Student: A tyrosine on a strand of the target, crossover junction endodeoxyribonuclease RusA, meets side chains from two helices of this 65-residue minibinder.

The target sequence is: MPIKYEETEKVRRILMTLYGNPVAQGRPRFSRQGGFVKTYDPIKSKAYKALIRLELQPLLAKPGFRQFENPCRVHLLICRAIPSGFSQKKRKEAIEAKIRPTTRPDTDNYIKGILDALNGTVLKDDSIVCEINAGKIYSDKPRIEVMVEERLRY

The starting binder is: SYEEEKRADARRLTKGIIKANQAAGVPPDKYFDKKGPYYPLLKILRDIYEITEDELKEMVAELLQ

Structure prediction before any mutation:
Amino acid sequence: MPIKYEETEKVRRILMTLYGNPVAQGRPRFSRQGGFVKTYDPIKSKAYKALIRLELQPLLAKPGFRQFENPCRVHLLICRAIPSGFSQKKRKEAIEAKIRPTTRPDTDNYIKGILDALNGTVLKDDSIVCEINAGKIYSDKPRIEVMVEERLRY
Amino acid sequence: SYEEEKRADARRLTKGIIKANQAAGVPPDKYFDKKGPYYPLLKILRDIYEITEDELKEMVAELLQ
């Protein structure tokens, strides 16, 4: 299920689930001698954002759809793949949310990547995002879940 | 299931990449050219959905029928 769009008299809401291991915003870093030392692959990060924008295109192309321009809130759940090196015990604990990802990529980089993908597509400008709720968990069903909700004028 | 949803996402995104190539005038036999404008999207799609380049080529061929 790619995207659900809901509209009432008071809100417009987009719900998107994209299966597969999530990718965070990355950028090049310089090494000790001026070469690149990548913490994250910037080409991979850019390509992932482009895939999200492609996923959004059917919604954006619908007759009558208008960019969100009123105050918005965003909820984001980053469901990371459980590393293959985890023991069976640790994998079970990860599924049960008894342990959570405490390694890179950082949660704020996932947020930045998603906001960048929404900016100029769903959102007229990401400055209208007034509230962000984000979580990072392990899952045996890696995915990203995004909810964007616009409060319509009164 | 998760695997079915993952494959459906991959198929849908592959359709989008095909459309992007067509709009850019890229012929089908050049979609997987490593210098092509949309090859990076195909590469990341393979990584995210854990499919081989050959499997993706088969999917593209099916979608073009």

What evidence is there about its mutants?

Tutor: All the structures and binding effects are computed, and none is measured.

Student: Binder Tyr2 rests against that tyrosine, Tyr19, plus target Lys141 and Pro142, and hydrogen-bonds to the Pro142 backbone. Is the interaction likely to be reinforced by Tyr2 to Arg?

Tutor: No, likely badly undermined. The mutant cannot be placed reliably on the target, so its contacts are unknown. Presumably a flexible, charged chain cannot replace the ring's packing.

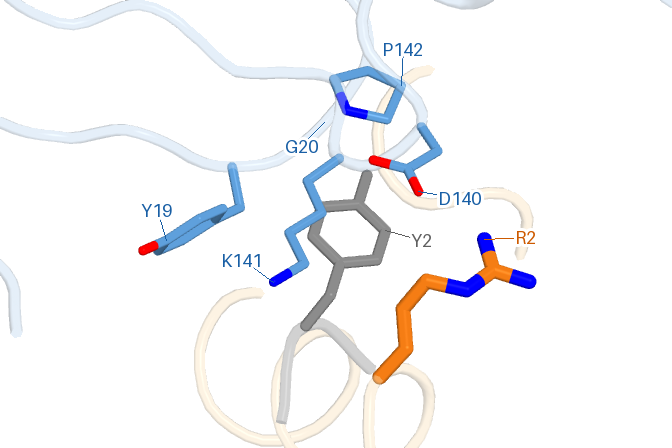
Tyr2 to Arg, overlaid on the earlier pose, with the old side chain gray, the new one orange, and target residues including Tyr19, Lys141 and Pro142 blue. In every panel, a dashed line is a polar contact in that particular model; the text counts only contacts that most of the models share.

Student: Binder Ile48 lies against target Gly20 and Tyr48. How would you describe the impact of Ile48 to Ser?

Tutor: Strongly positive, most likely, and this becomes the current lead. Serine hydrogen-bonds to the backbone of target Asn21, and their backbones bond too. A small polar group seems to suit this loop, although binder Asp47 loses its salt bridge to target Lys44.

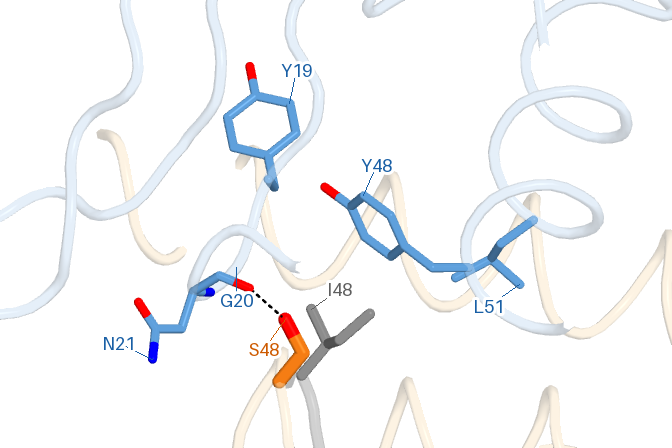
Ile48 to Ser, with target Gly20, Asn21 and Tyr48.

Student: Binder Ile44 touches Lys44, Ala47, Tyr48 and Leu51 on the target helix. Would Ile44 to Thr compromise the hold?

Tutor: Unlikely; it would probably tighten, and the mutation is kept. Threonine retains those contacts except Lys44. A smaller, more polar branched residue may fit more comfortably, but the contacts alone don't explain the gain.

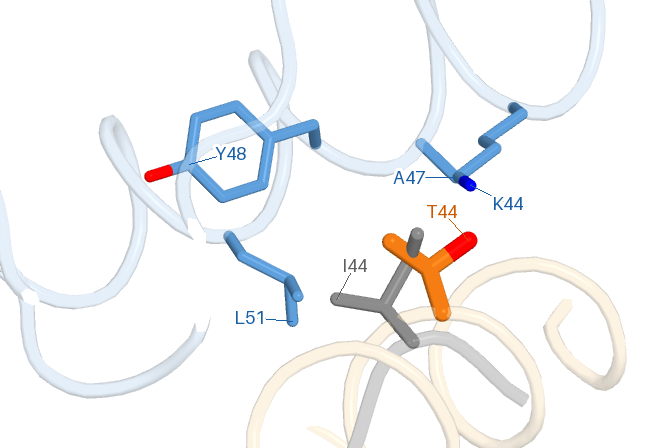
Ile44 to Thr, with target Lys44, Ala47, Tyr48 and Leu51.

Student: Binder Ser48 still bonds to target Asn21. With Thr44 in the binder, will Ser48 to Ile let it engage more strongly?

Tutor: No, far less strongly, by prediction, so serine stays. Isoleucine keeps the bond between backbones and touches target Tyr48, but has no hydroxyl to offer Asn21. Both directions of this swap suggest that the hydroxyl, or the smaller size, matters.

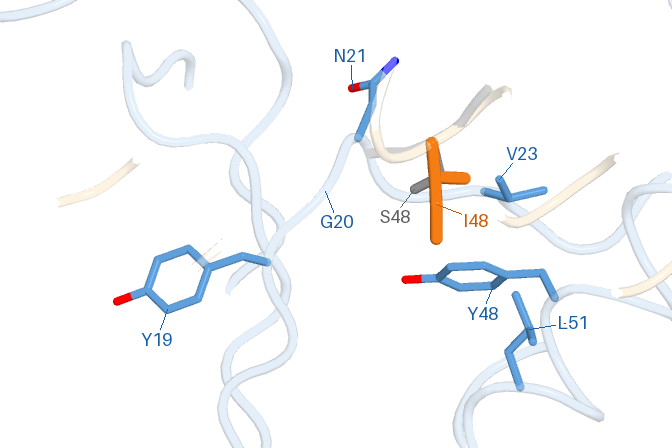
Ser48 to Ile, with target Gly20, Asn21 and Tyr48.

Student: Binder Asp9 touches target Tyr19 and sits near target Glu55. Is the Asp9 to Gln mutant going to bind worse?

Tutor: No, it is predicted to bind better and becomes the current lead. Glutamine hydrogen-bonds to Glu55 and to the target backbone at Thr17 and Tyr19, while binder Arg12 gains a salt bridge with Glu55. The likely benefit is trading repulsion between negative charges for a longer, neutral hydrogen-bonding group.

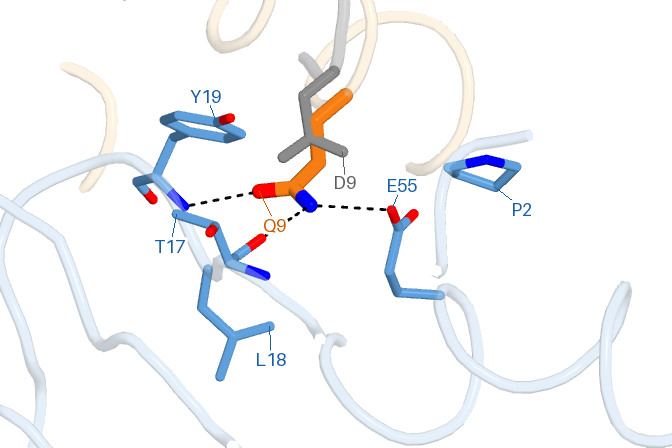
Asp9 to Gln, with target Thr17, Tyr19 and Glu55.

Student: Binder Glu5 leans on target Tyr19. Is the interaction likely to be reinforced by Glu5 to Tyr?

Tutor: No, likely left as is, so glutamate stays. The new ring also touches Tyr19, apparently adding nothing useful.

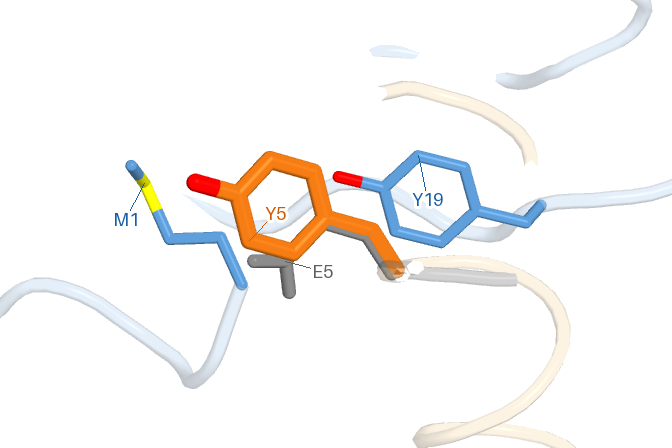
Glu5 to Tyr, with target Met1 and Tyr19.

Student: Binder Leu45 only grazes target Leu51. What is the impact of Leu45 to Phe?

Tutor: Negative, most likely. The ring settles against Leu51, but binder Leu13 and Thr44 lose contact with that residue. The extra bulk may displace its neighbors.

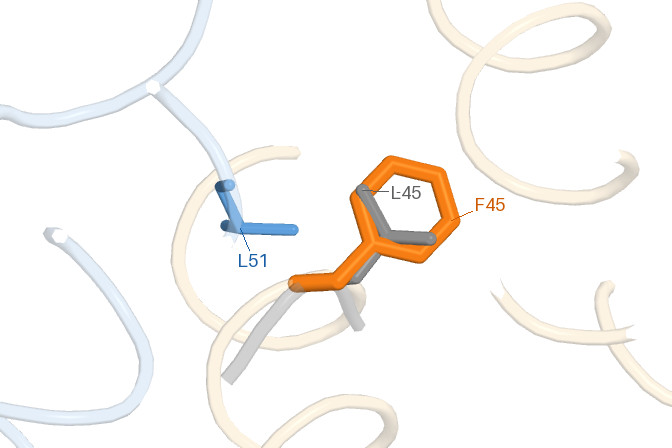
Leu45 to Phe, with target Leu51.

Student: Glu50, in a binder loop, just brushes target Asn21. Would Glu50 to Tyr compromise the hold?

Tutor: Unlikely; the hold probably stays the same, and so does the current lead. Tyrosine makes fuller contact with Asn21, but packing at this edge seems to count for little.

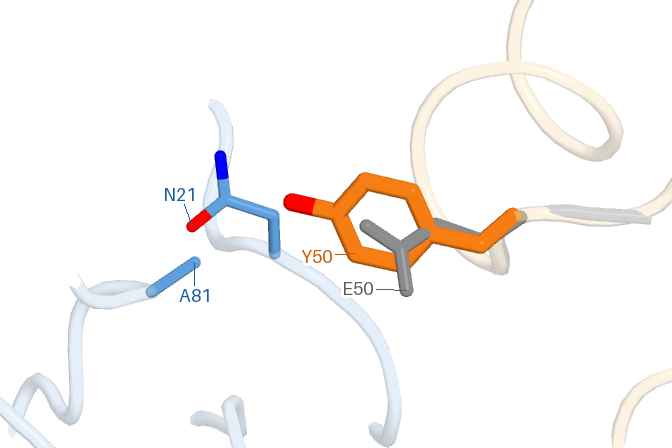
Glu50 to Tyr, with target Asn21 and Ala81.

Student: Binder Leu41 nestles against target Ala47, Ala50 and Leu51. Will Leu41 to Ser let it engage more strongly?

Tutor: No, less strongly, as modelled. Serine scarcely reaches Ala47 and Leu51, probably leaving this nonpolar patch poorly covered.

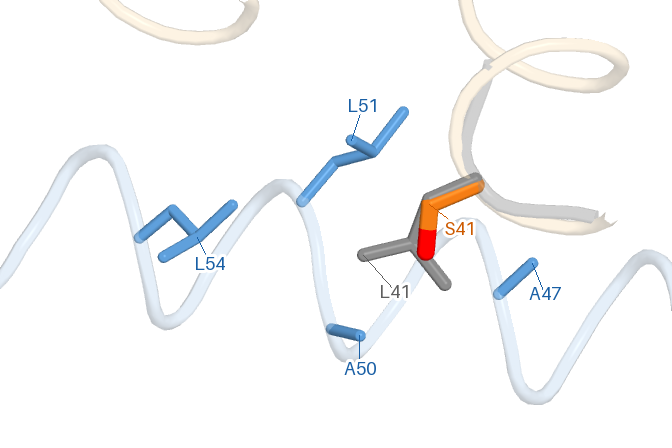
Leu41 to Ser, with target Ala47, Ala50 and Leu51.

Student: Binder Lys6 lies against target Tyr19. Is the Lys6 to Gln mutant going to bind worse?

Tutor: No, it is expected to bind about equally, and lysine stays. Glutamine touches Tyr19 too, so the positive charge appears dispensable.

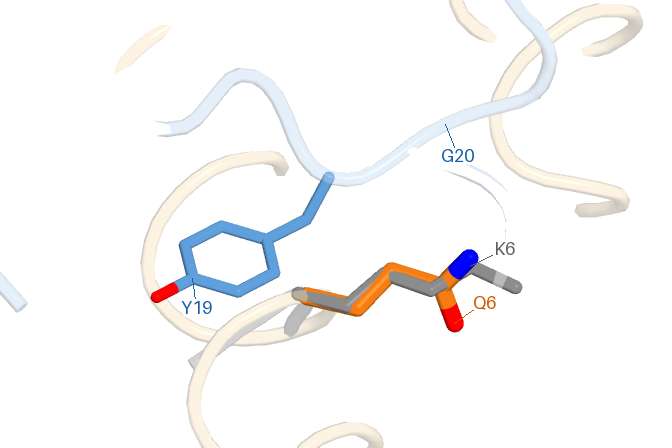
Lys6 to Gln, with target Tyr19 and Gly20.

Student: Back at binder Glu5, which touches target Tyr19, is the interaction likely to be reinforced by Glu5 to Lys?

Tutor: No, likely unchanged, and it isn't kept. Lysine preserves the contact. Acidic, basic and aromatic residues fare alike here, suggesting an undemanding position.

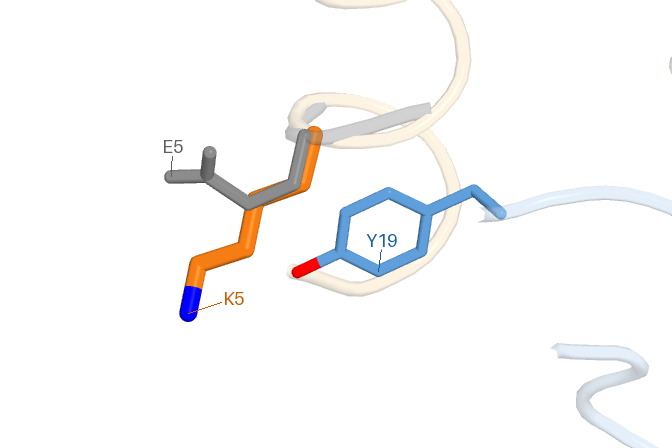
Glu5 to Lys, with target Tyr19.

Student: Given binder Leu45's marginal contact with target Leu51, how would you describe the impact of Leu45 to Tyr?

Tutor: Strongly negative, most likely. Like phenylalanine, tyrosine presses on Leu51 while binder Thr44 loses touch with it. Crowding is again plausible, and a hydroxyl near a nonpolar surface may add to the cost.

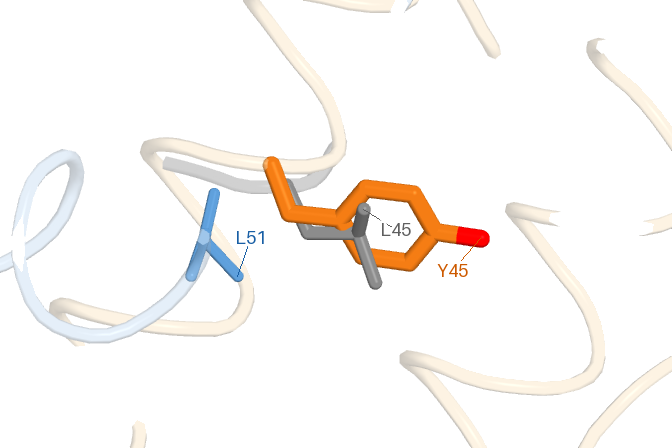
Leu45 to Tyr, with target Leu51.

Student: Binder Lys19 makes no lasting contact with the target. Would Lys19 to Glu compromise the hold?

Tutor: Unlikely; it probably stays the same, and lysine remains. Glutamate finds no regular partner either, so the charge reversal is presumably too remote to matter.

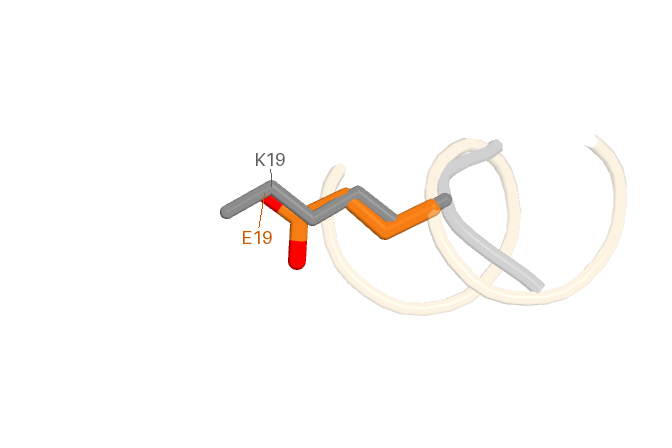
Lys19 to Glu, with no target residue near enough to draw.

Student: Binder Asp47 now skims target Asn21. Will Asp47 to Lys let the binder engage more strongly?

Tutor: No, about as strongly, by prediction, so aspartate stays. Lysine hardly reaches Asn21 either, and neither charge appears to contribute much.

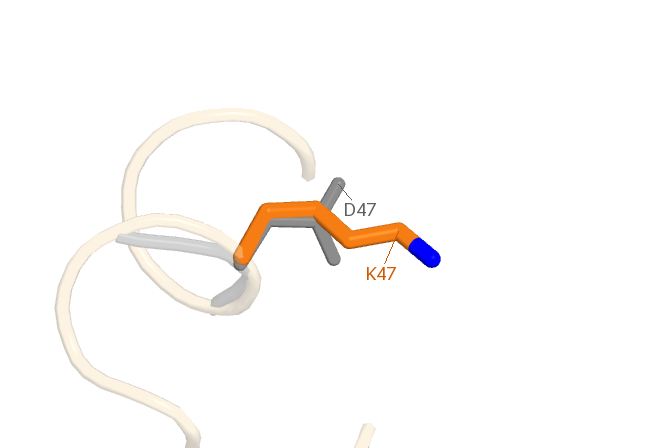
Asp47 to Lys, with target Asn21.

Student: Binder Tyr49 covers target Tyr19 and Gly20 and hydrogen-bonds to the Tyr19 backbone. Is the Tyr49 to Phe mutant going to bind worse?

Tutor: No, computed binding is about equal, and the current lead stands. Phenylalanine loses the hydrogen bond but keeps the packing. The ring may be what counts, though a new bond from binder Glu5 to target Tyr19 could be compensating.

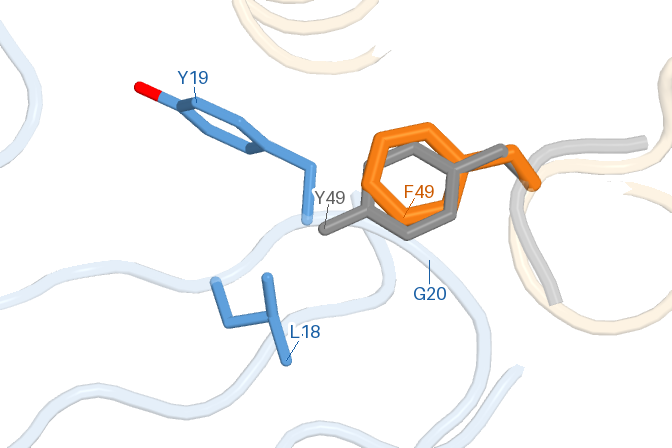
Tyr49 to Phe, with target Leu18, Tyr19 and Gly20.

Student: Binder Glu50 has that faint contact with target Asn21. Is the interaction likely to be reinforced by Glu50 to Asp?

Tutor: No, likely left as is, and it isn't adopted. The shorter aspartate has no consistent target contact, which again suggests that this position contributes little.

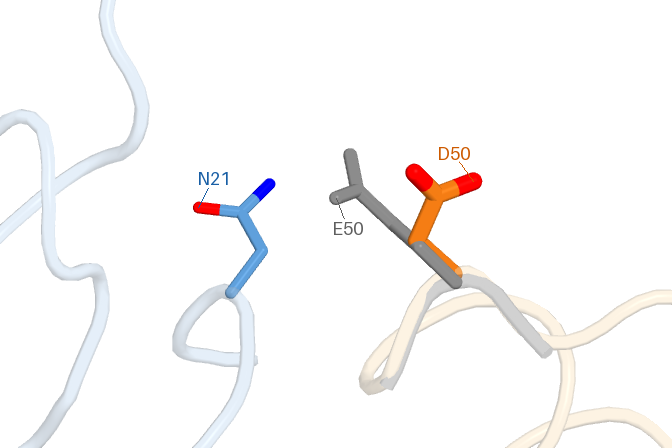
Glu50 to Asp, with target Asn21.

Student: Which design ranks highest overall?

Tutor: The one combining Ile48 to Ser, Ile44 to Thr and Asp9 to Gln. It is predicted to bind far better than the start, with a confidently modelled interface.

Its sequence is: SYEEEKRAQARRLTKGIIKANQAAGVPPDKYFDKKGPYYPLLKTLRDSYEITEDELKEMVAELLQ

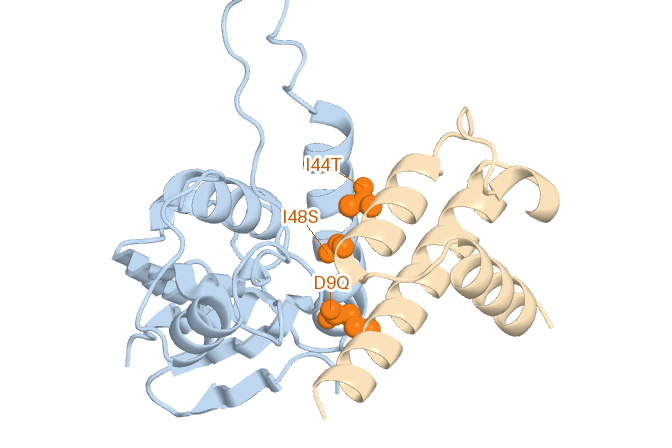
The whole final complex, with the target pale blue, the binder pale orange and the side chains that differ from the start as orange spheres.

Student: So what does this target want from a binder?

Tutor: On the binder's first helix, the predictions favor tyrosine at position 2, against target Tyr19, Lys141 and Pro142, and neutral glutamine at 9, linking the target strand with Glu55. On the second, they favor hydrophobic leucine at 41 and compact threonine at 44 against the target helix, and serine at 48 to bond with the backbone of target Asn21. Either tyrosine or phenylalanine serves at 49, and binder positions 5, 6, 19, 47 and 50 tolerate the mutations tried.

They disfavor arginine at binder position 2, a negative charge at 9, serine at 41, aromatic bulk at 45 and isoleucine at 48. The pattern they suggest is to meet exposed target backbone with well-placed polar groups, and to cover the patch around target Leu51 without crowding it.